# Editing an antibody against a YkgJ family protein

The target is a YkgJ family cysteine cluster protein from Chroococcus sp. FPU101. Its site spans helices and loops, mixing acidic side chains with aromatic ones. The binder is an antibody Fv.

Target sequence: MMETWQCAKQCGACCHLDPQERPDLEDYLSHDELEQYLGMVGNDGWCVNFDQLTRQCQIYDSRPRFCCVKPDTFEQMYQISPSEFNEFAIDCCRQQITGVYGENSPEMKRYNQVIKTTR

Starting design: VH: EVQLLESGGGLVQPGGSLRLSCAASGFFFKASDMSWVRQAPGKGLEWVSAIKFIKNKTYYADSVKGRFTISRDNSKNTLYLQMNSLRAEDTAVYYCAKNRIFFGIIDFWGQGTLVTVSS VL: DIQMTQSPSSLSASVGDRVTITCRASQSKYNAYNWYQQKPGKAPKLLIYAAKKLKSGVPSRFSGSGSGTDFTLTISSLQPEDFATYYCQQSRRSQLTFGQGTKVEIK

The two are predicted to dock like this:
């Protein structure tokens, strides 16, 4: 069955920014972007702009480039072609959801269902 | 499920060469960072080499620089380690390892393949 | 270069004991701090990543803690299947470093 990347509502995994899980950020971010990224990390590792009660980004419309899941953005950051974007973005989300919530979490189950409902 | 299957180990004389292979499945190999880690008999783990998916950038432990070459074939989902100018201290079980999307965390390990360098 | 000093190199314990293993790194900031378990003849497996997060499926008796350069793996009540060798690991600038290991044996 074909899977199509989508952001699952109220997931929030990508807003867990803890640098100890991401020791090579310098490979993906410019110096200025790295400073911006680190400035967004709260004391608990979550982005300060992420509302943990609603699981929504409070600055969604003005997100930095490194928060945008789009083919052009990923090509610039990860050198992944637009034709590879779908598989790569799904893999990224699964890995992040695994790290934040767990492999067998309700969040993972919901994500896997969301990406299968768009045919 | 992630599977990593190493092959190519064996007995070789000092100064000889071997090429290890690691067949990978169950994940998006092309966009994964990969490592080789070795363990001499009765000794601890020693990182050997890594290849990042971005530009296939490679990294080596000082003990193997200039002698070992890590590479990958994305069309075959296969990681390689070319080992030249082998020495007795290279005798070890060699593990193929899959890094999490952010390099530094090894999620999955293969079963290992034994390389013995002996006269 | 990152150096990892792990202690003790070995310990003997009984089922039910609380076990603590420590690891000291030569550098601190932005390094991943991970713990692996290895049983004889088997590949290592990840237990804890980012100093304190349990990999899915790892029993809750395992915990990690620490900050800066000093990190600890704790097994709150040792079980028969926990007799193994444990390694701490850190990375920086796409290079990985392991501690020398701690062998946990039956008393």
């Amino acid at each position: 069955m074909m899977e199509t990347w989508q952001c699952a509502k109220q997931c929030g995994a990508c807003c867990h920014l803890d640098p100890q899980e991401r020791p090579d950020l310098e490979d993906y971010l410019s110096h200025d972007e790295l400073e911006q990224y680190l400035g967004m990390v709260g004391n608990d590792g979550w982005c300060v702009n992420f509302d943990q009660l609603t699981r929504q980004c409070q600055i969604y419309d003005s997100r930095p480039r490194f928060c945008c899941v789009k083919p052009d953005t990923f090509e610039q950051m990860y050198q992944i072609s637009p034709s590879e974007f779908n598989e790569f973005a799904i893999d990224c989300c699964r890995q992040q959801i695994t790290g934040v919530y767990g492999e067998n979490s309700p969040e993972m189950k919901r994500y896997n269902q969301v990406i299968k409902t768009t045919r | 499920e992630v599977q990593l299957l190493e092959s190519g180990g064996g007995l070789v004389q000092p100064g000889g060469s071997l090429r290890l292979s690691c067949a990978a499945s169950g994940f998006f190999f092309k966009a994964s960072d990969m490592s080789w880690v070795r363990q001499a008999p009765g000794k601890g783990l020693e990182w050997v080499s890594a290849i990042k998916f971005i530009k296939n950038k490679t990294y080596y432990a000082d003990s193997v620089k200039g002698r070992f070459t890590i590479s990958r074939d994305n069309s075959k989902n296969t990681l390689y380690l070319q080992m030249n100018s082998l020495r007795a201290e290279d005798t070890a079980v060699y593990y193929c390892a899959k890094n999490r999307i952010f390099f530094g965390i090894i999620d999955f390990w293969g079963q290992g393949t034994l390389v013995t360098v002996s006269s | 270069d990152i150096q990892m000093t792990q202690s003790p190199s070995s310990l003997s314990a009984s089922v039910g004991d609380r076990v603590t293993i420590t690891c000291r790194a030569s550098q601190s900031k932005y390094n991943a701090y991970n713990w692996y378990q290895q049983k004889p003849g088997k590949a290592p497996k990840l237990l804890i990543y980012a100093a304190k997060k349990l990999k899915s499926g790892v029993p809750s008796r395992f915990s990690g803690s620490g900050s800066g350069t000093d990190f600890t793996l704790t097994i709150s009540s040792l079980q028969p299947e926990d007799f193994a060798t444990y390694y701490c690991q850190q990375s920086r600038r796409s290079q990985l470093t392991f501690g020398q290991g701690t062998k946990v044996e039956i008393k």

Every structure and binding effect described here is computed, not measured. Numbering runs sequentially along each chain. Binder residues are labelled heavy or light, and all others belong to the target.

## Step 1: heavy Phe28→Asn + heavy Ile101→His + light Ser91→Leu

What do polar side chains do beside target Phe88?

Prediction: The design ranks lower. Heavy His101 adds hydrogen bonds to Asp91 and Gln95, and light Leu91 rests against Pro23, but heavy Asn28 lacks the old ring's contact with Phe88. The new bonds may not repay the cost of burying polar groups.

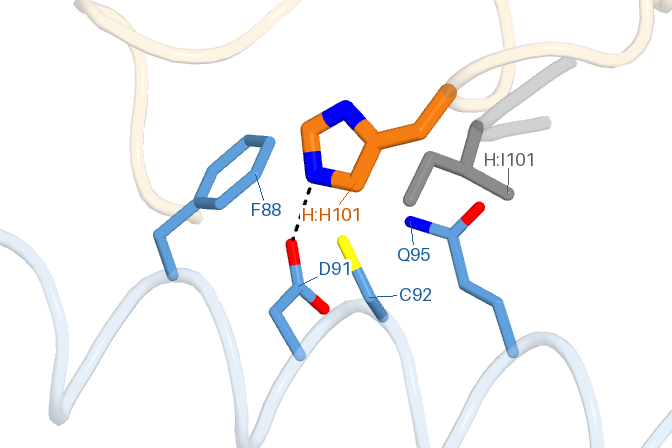
Heavy Ile101→His near Phe88, Asp91, Cys92 and Gln95, with the old side chain gray, the new one orange and target residues blue. Here and below, any dashes link polar atoms that lie close in one sampled model; the text counts only contacts that most of the models share.

## Step 2: heavy Lys30→Leu + heavy Phe103→Trp

How does a more hydrophobic pair fare?

Prediction: Computed affinity decreases. Heavy Leu30 still touches Glu84 but cannot form lysine's salt bridge, a plausible cost. Heavy Trp103 lies against Glu21 and Gly99 instead of Asp24, while neighbouring heavy Phe102 leaves Arg22 for Tyr28, Tyr78 and Cys92.

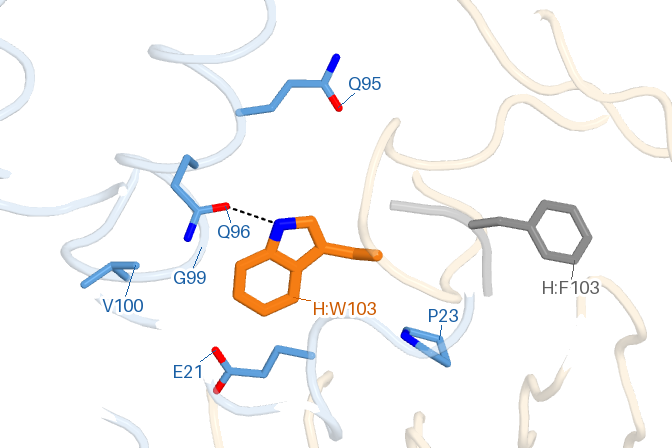
Heavy Phe103→Trp near Glu21 and Gly99, with the old binder overlaid on the new pose.

## Step 3: heavy Phe102→Lys + light Tyr49→Asp + light Ala50→Thr

What happens when two rings become charges?

Prediction: The calculation disfavors these edits. Heavy Lys102 trades packing against Arg22 for a salt bridge with Glu21, which light Thr50 touches as alanine did. Light Asp49 gives up tyrosine's packing and hydrogen bond at Gly99. The added bridge apparently cannot cover the losses.

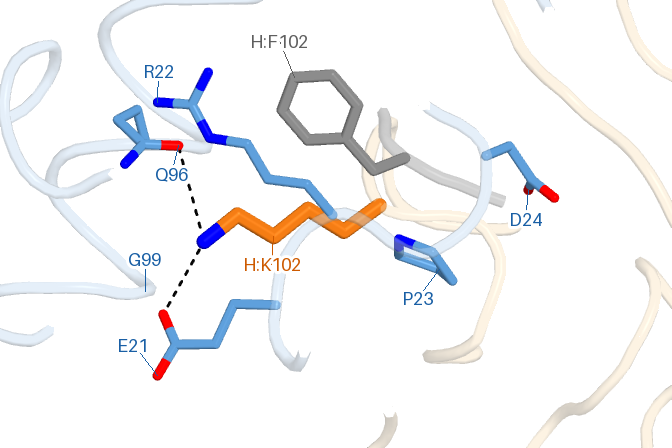
Heavy Phe102→Lys beside Glu21 and Arg22.

## Step 4: heavy Ala31→Ile + heavy Lys52→His + heavy Phe102→His + light Ser94→His

How does the site respond to histidines?

Prediction: The set is expected to weaken binding. Heavy His52, probably neutral, loses lysine's salt bridges to Asp24 and Asp27, a likely cost. Heavy His102 only grazes Arg22, and light His94 swaps a hydrogen bond to Asp27 for contact with Asp24. Heavy Ile31 stays on Phe88.

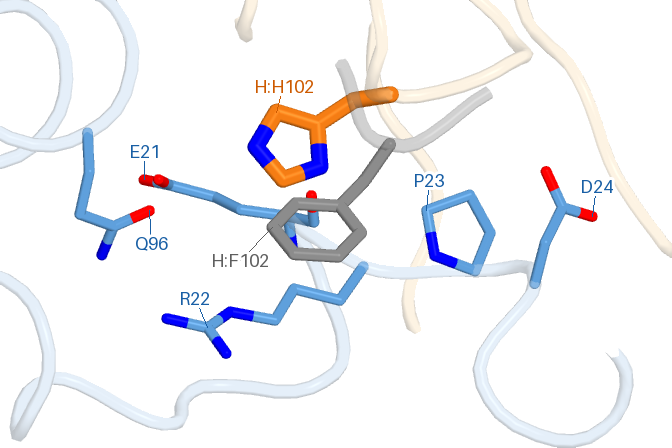
Heavy Phe102→His near Glu21 and Arg22.

## Step 5: heavy Phe28→Leu + light Tyr30→Thr + light Tyr49→Pro

How much do these three rings matter?

Prediction: The ranking is about the same, and the starting sequence remains the working design. Heavy Leu28 preserves contact with Glu87 and Phe88. Light Thr30 lets go of Pro19 and Leu38, and light Pro49 of Gly99. The contacts do not explain why this costs so little.

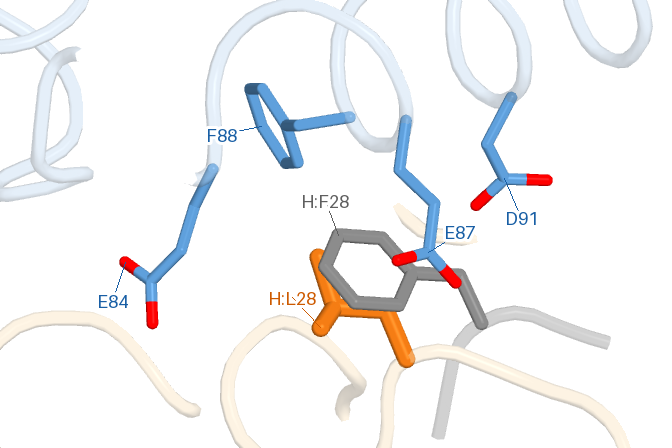
Heavy Phe28→Leu beside Glu87 and Phe88.

## Step 6: heavy Phe28→Leu + heavy Lys30→Arg + light Tyr30→Arg

What if that leucine comes with two arginines?

Prediction: Modelled affinity increases, and all three edits enter the working design. Light Arg30 keeps tyrosine's packing against Pro19 and Leu38 while adding a salt bridge to Glu26. Heavy Arg30 retains the Glu84 bridge and hydrogen-bonds to the Gln79 backbone, and heavy Leu28 shifts to Glu84. Arginine's reach and charge probably help, though no edit is isolated.

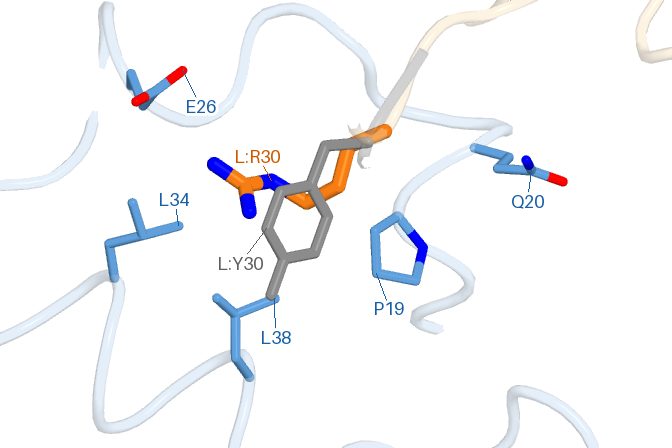
Light Tyr30→Arg among Pro19, Glu26 and Leu38.

## Step 7: heavy Phe103→Tyr + heavy Ile105→Pro + light Asn31→Ser

What do a hydroxyl and a proline do in CDR-H3?

Prediction: The combination is computed to be unfavorable. In the working design, heavy Phe103 lies against Glu21 and Gly99, whereas the tyrosine sits at Asp24. Heavy position 105 makes no lasting contact either way, but proline may reshape the loop. Light Ser31 skims Gln20, as asparagine did.

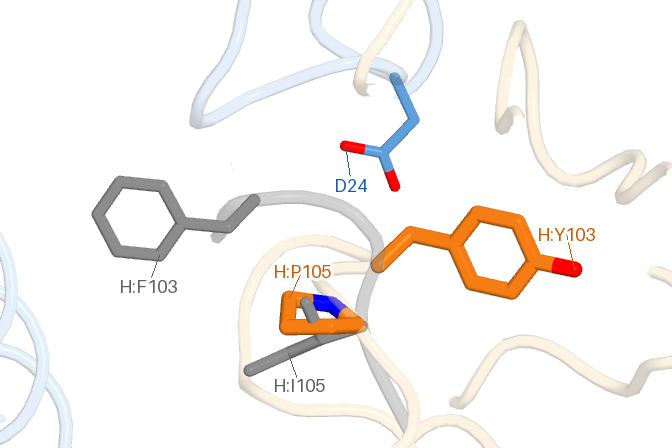
Heavy Phe103→Tyr + heavy Ile105→Pro with Asp24, the old binder overlaid on the new pose.

## Step 8: heavy Arg100→Thr + heavy Phe102→Ile + light Asn31→Ser

How do smaller side chains fare around target Gln95?

Prediction: Computed affinity is essentially unchanged, so the working design stays. Heavy Ile102 loses Arg22 but keeps Cys92 and Gln95, suggesting that a ring is optional here. Heavy Thr100 largely withdraws from Gln95, and light Ser31 remains peripheral.

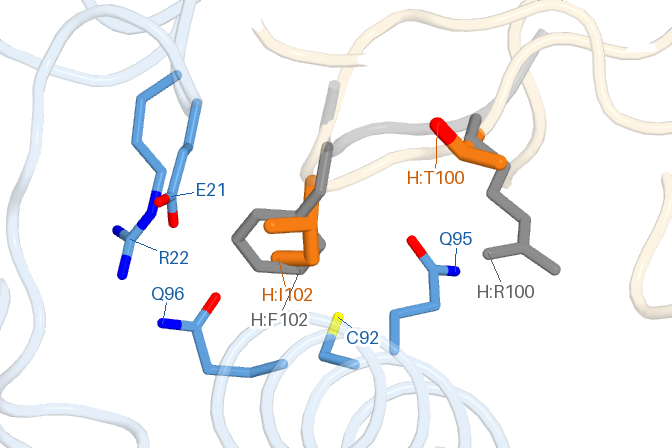
Heavy Phe102→Ile + heavy Arg100→Thr near Cys92 and Gln95.

## Step 9: heavy Ile54→Met + heavy Phe102→Arg + heavy Phe103→Gln

What if both CDR-H3 phenylalanines at the site turn polar?

Prediction: This variant ranks lower. Heavy Arg102 leaves Cys92 and Gln95 for Tyr28 and Tyr78, and nearby target Arg22 may repel it. Heavy Gln103 loses the ring's packing and the backbone bond to Glu21. Heavy Met54 keeps isoleucine's partners.

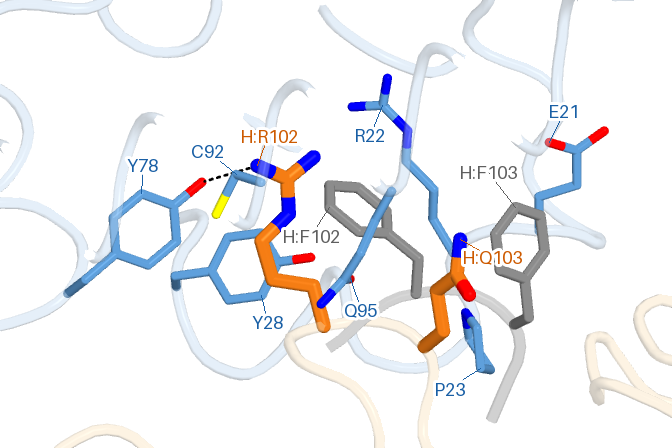
Heavy Phe102→Arg + heavy Phe103→Gln among Glu21, Arg22, Tyr28 and Tyr78.

## Step 10: heavy Ile101→Glu + light Ser56→Arg + light Arg92→Ala + light Ser94→Tyr

What follows from redistributing charge?

Prediction: Modelled affinity decreases sharply. Heavy Glu101 loses isoleucine's packing against Tyr28 and Phe88, and light Ala92 loses the Glu26 salt bridge. Light Arg56 still bonds to Glu103, and light Tyr94 stays by Asp24. A carboxylate probably suits this aromatic patch with acidic neighbours poorly, though the four edits share the result.

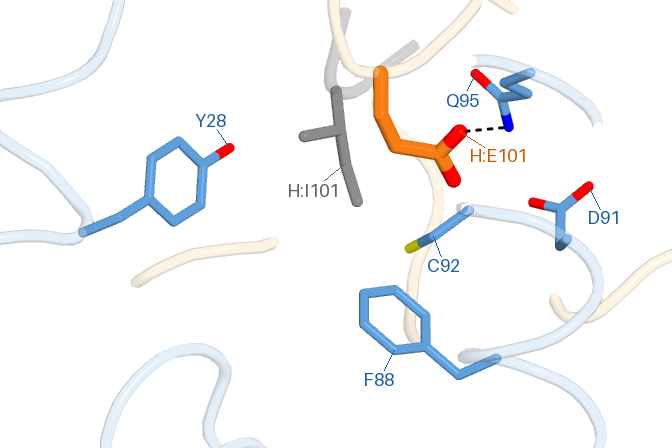
Heavy Ile101→Glu near Tyr28, Phe88 and Asp91.

## Step 11: heavy Phe53→Tyr + heavy Phe102→Met + light Arg30→Gly

How do an added hydroxyl and two flexible residues fare?

Prediction: They are disfavored by the calculation. Heavy Tyr53 gains a hydrogen bond to the Tyr78 backbone, while heavy Met102 keeps Gln95 but exchanges Arg22 and Cys92 for Gln96. Light Gly30 surrenders Pro19, Leu38 and the Glu26 bridge, possibly the larger cost.

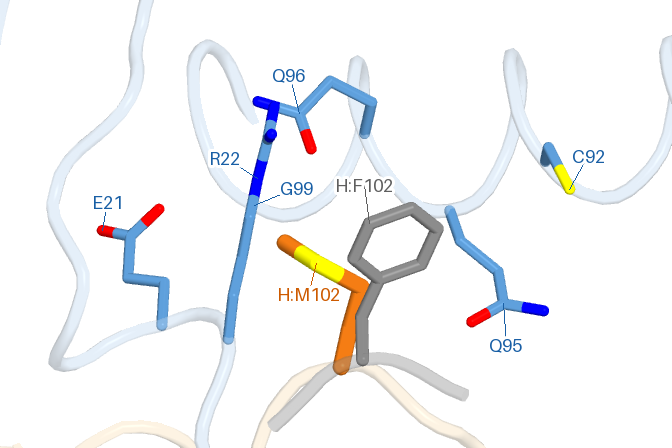
Heavy Phe102→Met beside Gln95 and Gln96.

## Step 12: heavy Ile54→Val + heavy Arg100→Thr

What does trimming two side chains do?

Prediction: The design ranks higher, and both edits are carried forward. Heavy Val54 still meets Tyr28 and Tyr78. Heavy Thr100 eases off Gln95, while heavy Ile101 regains contact with Cys92 and a backbone hydrogen bond to Gln95. The loop may settle better, but threonine also appears in the neutral step 8, so it cannot take sole credit.

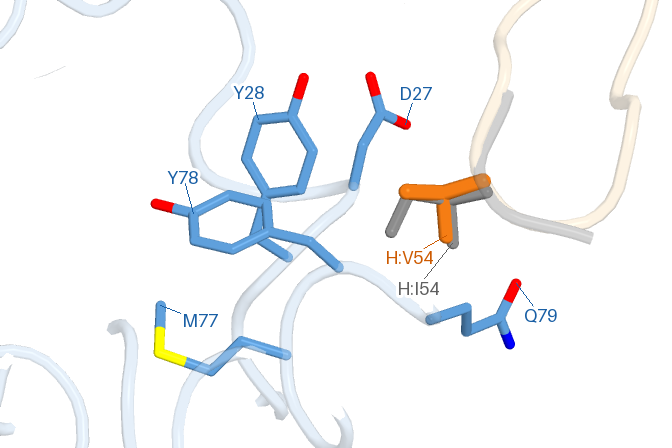
Heavy Ile54→Val beside Tyr28 and Tyr78.

## Step 13: heavy Phe53→Leu + heavy Ile101→Tyr + heavy Gly104→Ile + light Tyr49→Pro

What happens when bulk moves into CDR-H3?

Prediction: The edits are expected to weaken binding greatly. Heavy Tyr101 adds a hydrogen bond to Asp91, and heavy Ile104 presses against Pro23 and Asp24. However, heavy Leu53 loses Tyr28, light Pro49 loses Thr98 and Gly99, and heavy Phe102 leaves Arg22 and Gln95. The added bulk may displace the loop.

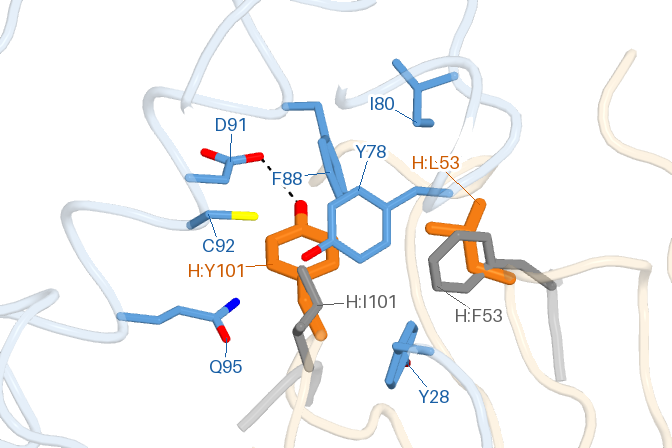
Heavy Ile101→Tyr + heavy Phe53→Leu among Tyr28, Tyr78, Phe88 and Asp91.

## Step 14: heavy Lys55→Arg + heavy Phe102→Ile + heavy Phe103→Tyr

Do fairly conservative swaps shift the balance?

Prediction: The ranking hardly moves, and the edits are not kept. Heavy Arg55 retains the backbone bond to Gln79. Heavy Ile102 holds Cys92 and Gln95 without Arg22, and heavy Tyr103 covers Glu21 and Gly99 without the backbone bond to Glu21.

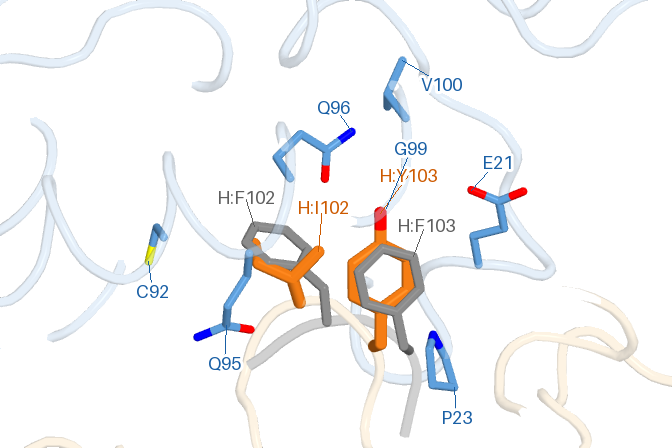
Heavy Phe102→Ile + heavy Phe103→Tyr near Glu21, Cys92, Gln95 and Gly99.

## Step 15: heavy Lys55→Arg + light Asn31→Ser + light Ala32→Val

What does reshaping CDR-L1 do alongside that arginine?

Prediction: The set is computed to be unfavorable. Light Val32 extends from Pro23 to Gln20 and Glu21, heavy Arg55 adds packing against Gln79, and light Ser31 stays marginal. Losses elsewhere may outweigh this: light Arg92 drops its Glu26 bridge, and heavy Ile101 leaves Cys92.

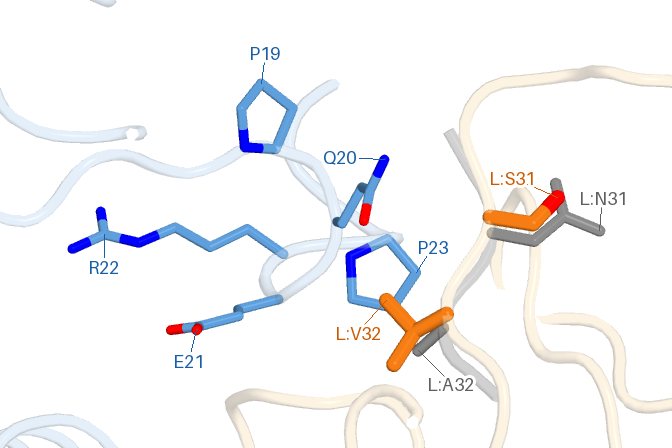
Light Ala32→Val + light Asn31→Ser beside Gln20, Glu21 and Pro23.

## Step 16: heavy Phe102→Ile + heavy Phe103→Tyr + light Ala32→Val + light Ser91→Asn

How do three familiar edits behave with an asparagine?

Prediction: They are computed to strengthen binding, and all four join the working design. Heavy Ile102 keeps phenylalanine's partners and adds Gln96, while heavy Tyr103 adds Gln95 and Gln96. Light Val32 spreads across Glu21, Arg22 and Pro23, and light Asn91 firms up serine's faint contact with Pro23. The loops may fit better jointly, but the asparagine's own contribution is untested.

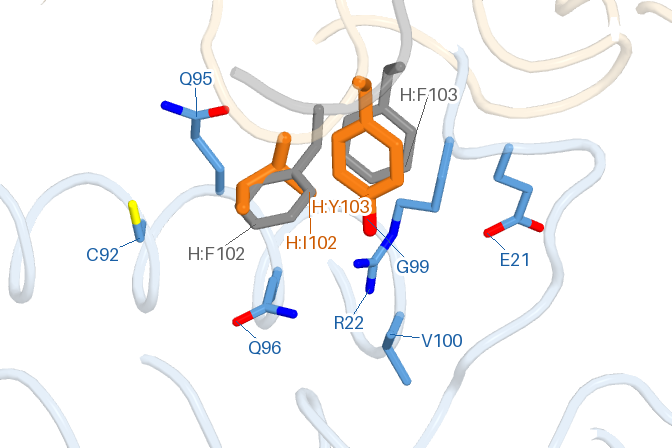
Heavy Phe102→Ile + heavy Phe103→Tyr among Arg22, Gln95, Gln96 and Gly99.

## The resulting design

The best design ranks far higher than the start. Its heavy chain carries Phe28→Leu + Lys30→Arg + Ile54→Val + Arg100→Thr + Phe102→Ile + Phe103→Tyr, and its light chain Tyr30→Arg + Ala32→Val + Ser91→Asn.

Final sequence: VH: EVQLLESGGGLVQPGGSLRLSCAASGFLFRASDMSWVRQAPGKGLEWVSAIKFVKNKTYYADSVKGRFTISRDNSKNTLYLQMNSLRAEDTAVYYCAKNTIIYGIIDFWGQGTLVTVSS VL: DIQMTQSPSSLSASVGDRVTITCRASQSKRNVYNWYQQKPGKAPKLLIYAAKKLKSGVPSRFSGSGSGTDFTLTISSLQPEDFATYYCQQNRRSQLTFGQGTKVEIK

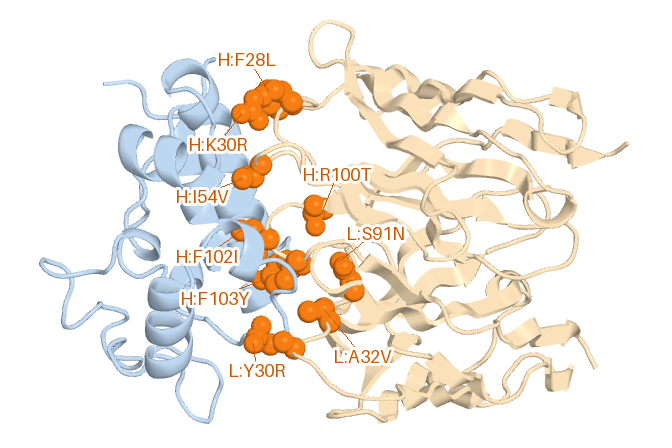
The final complex, with the target pale blue, the binder pale orange and changed side chains as orange spheres.

## What this target wants

Because edits come in groups, preferences at single positions are inferences. The predictions favor positive side chains facing the target's acids: heavy Arg30 at Glu84, heavy Lys52 at Asp24 and Asp27, light Arg30 and light Arg92 at Glu26, light Arg93 at Asp27, and light Lys53 at Glu21.

They also favor hydrophobic cover for Tyr28, Tyr78, Phe88 and Cys92, supplied by a ring at heavy 53 and branched side chains at heavy 54 and 101. Phenylalanine or isoleucine suits heavy 102, and phenylalanine or tyrosine heavy 103, with the best design pairing isoleucine and tyrosine with light Val32 and light Asn91 against Pro23.

The calculation disfavors combinations that remove salt-bridging side chains, put charged or polar residues at heavy 101 or 102, or crowd heavy 101 and 104, even when they gain hydrogen bonds.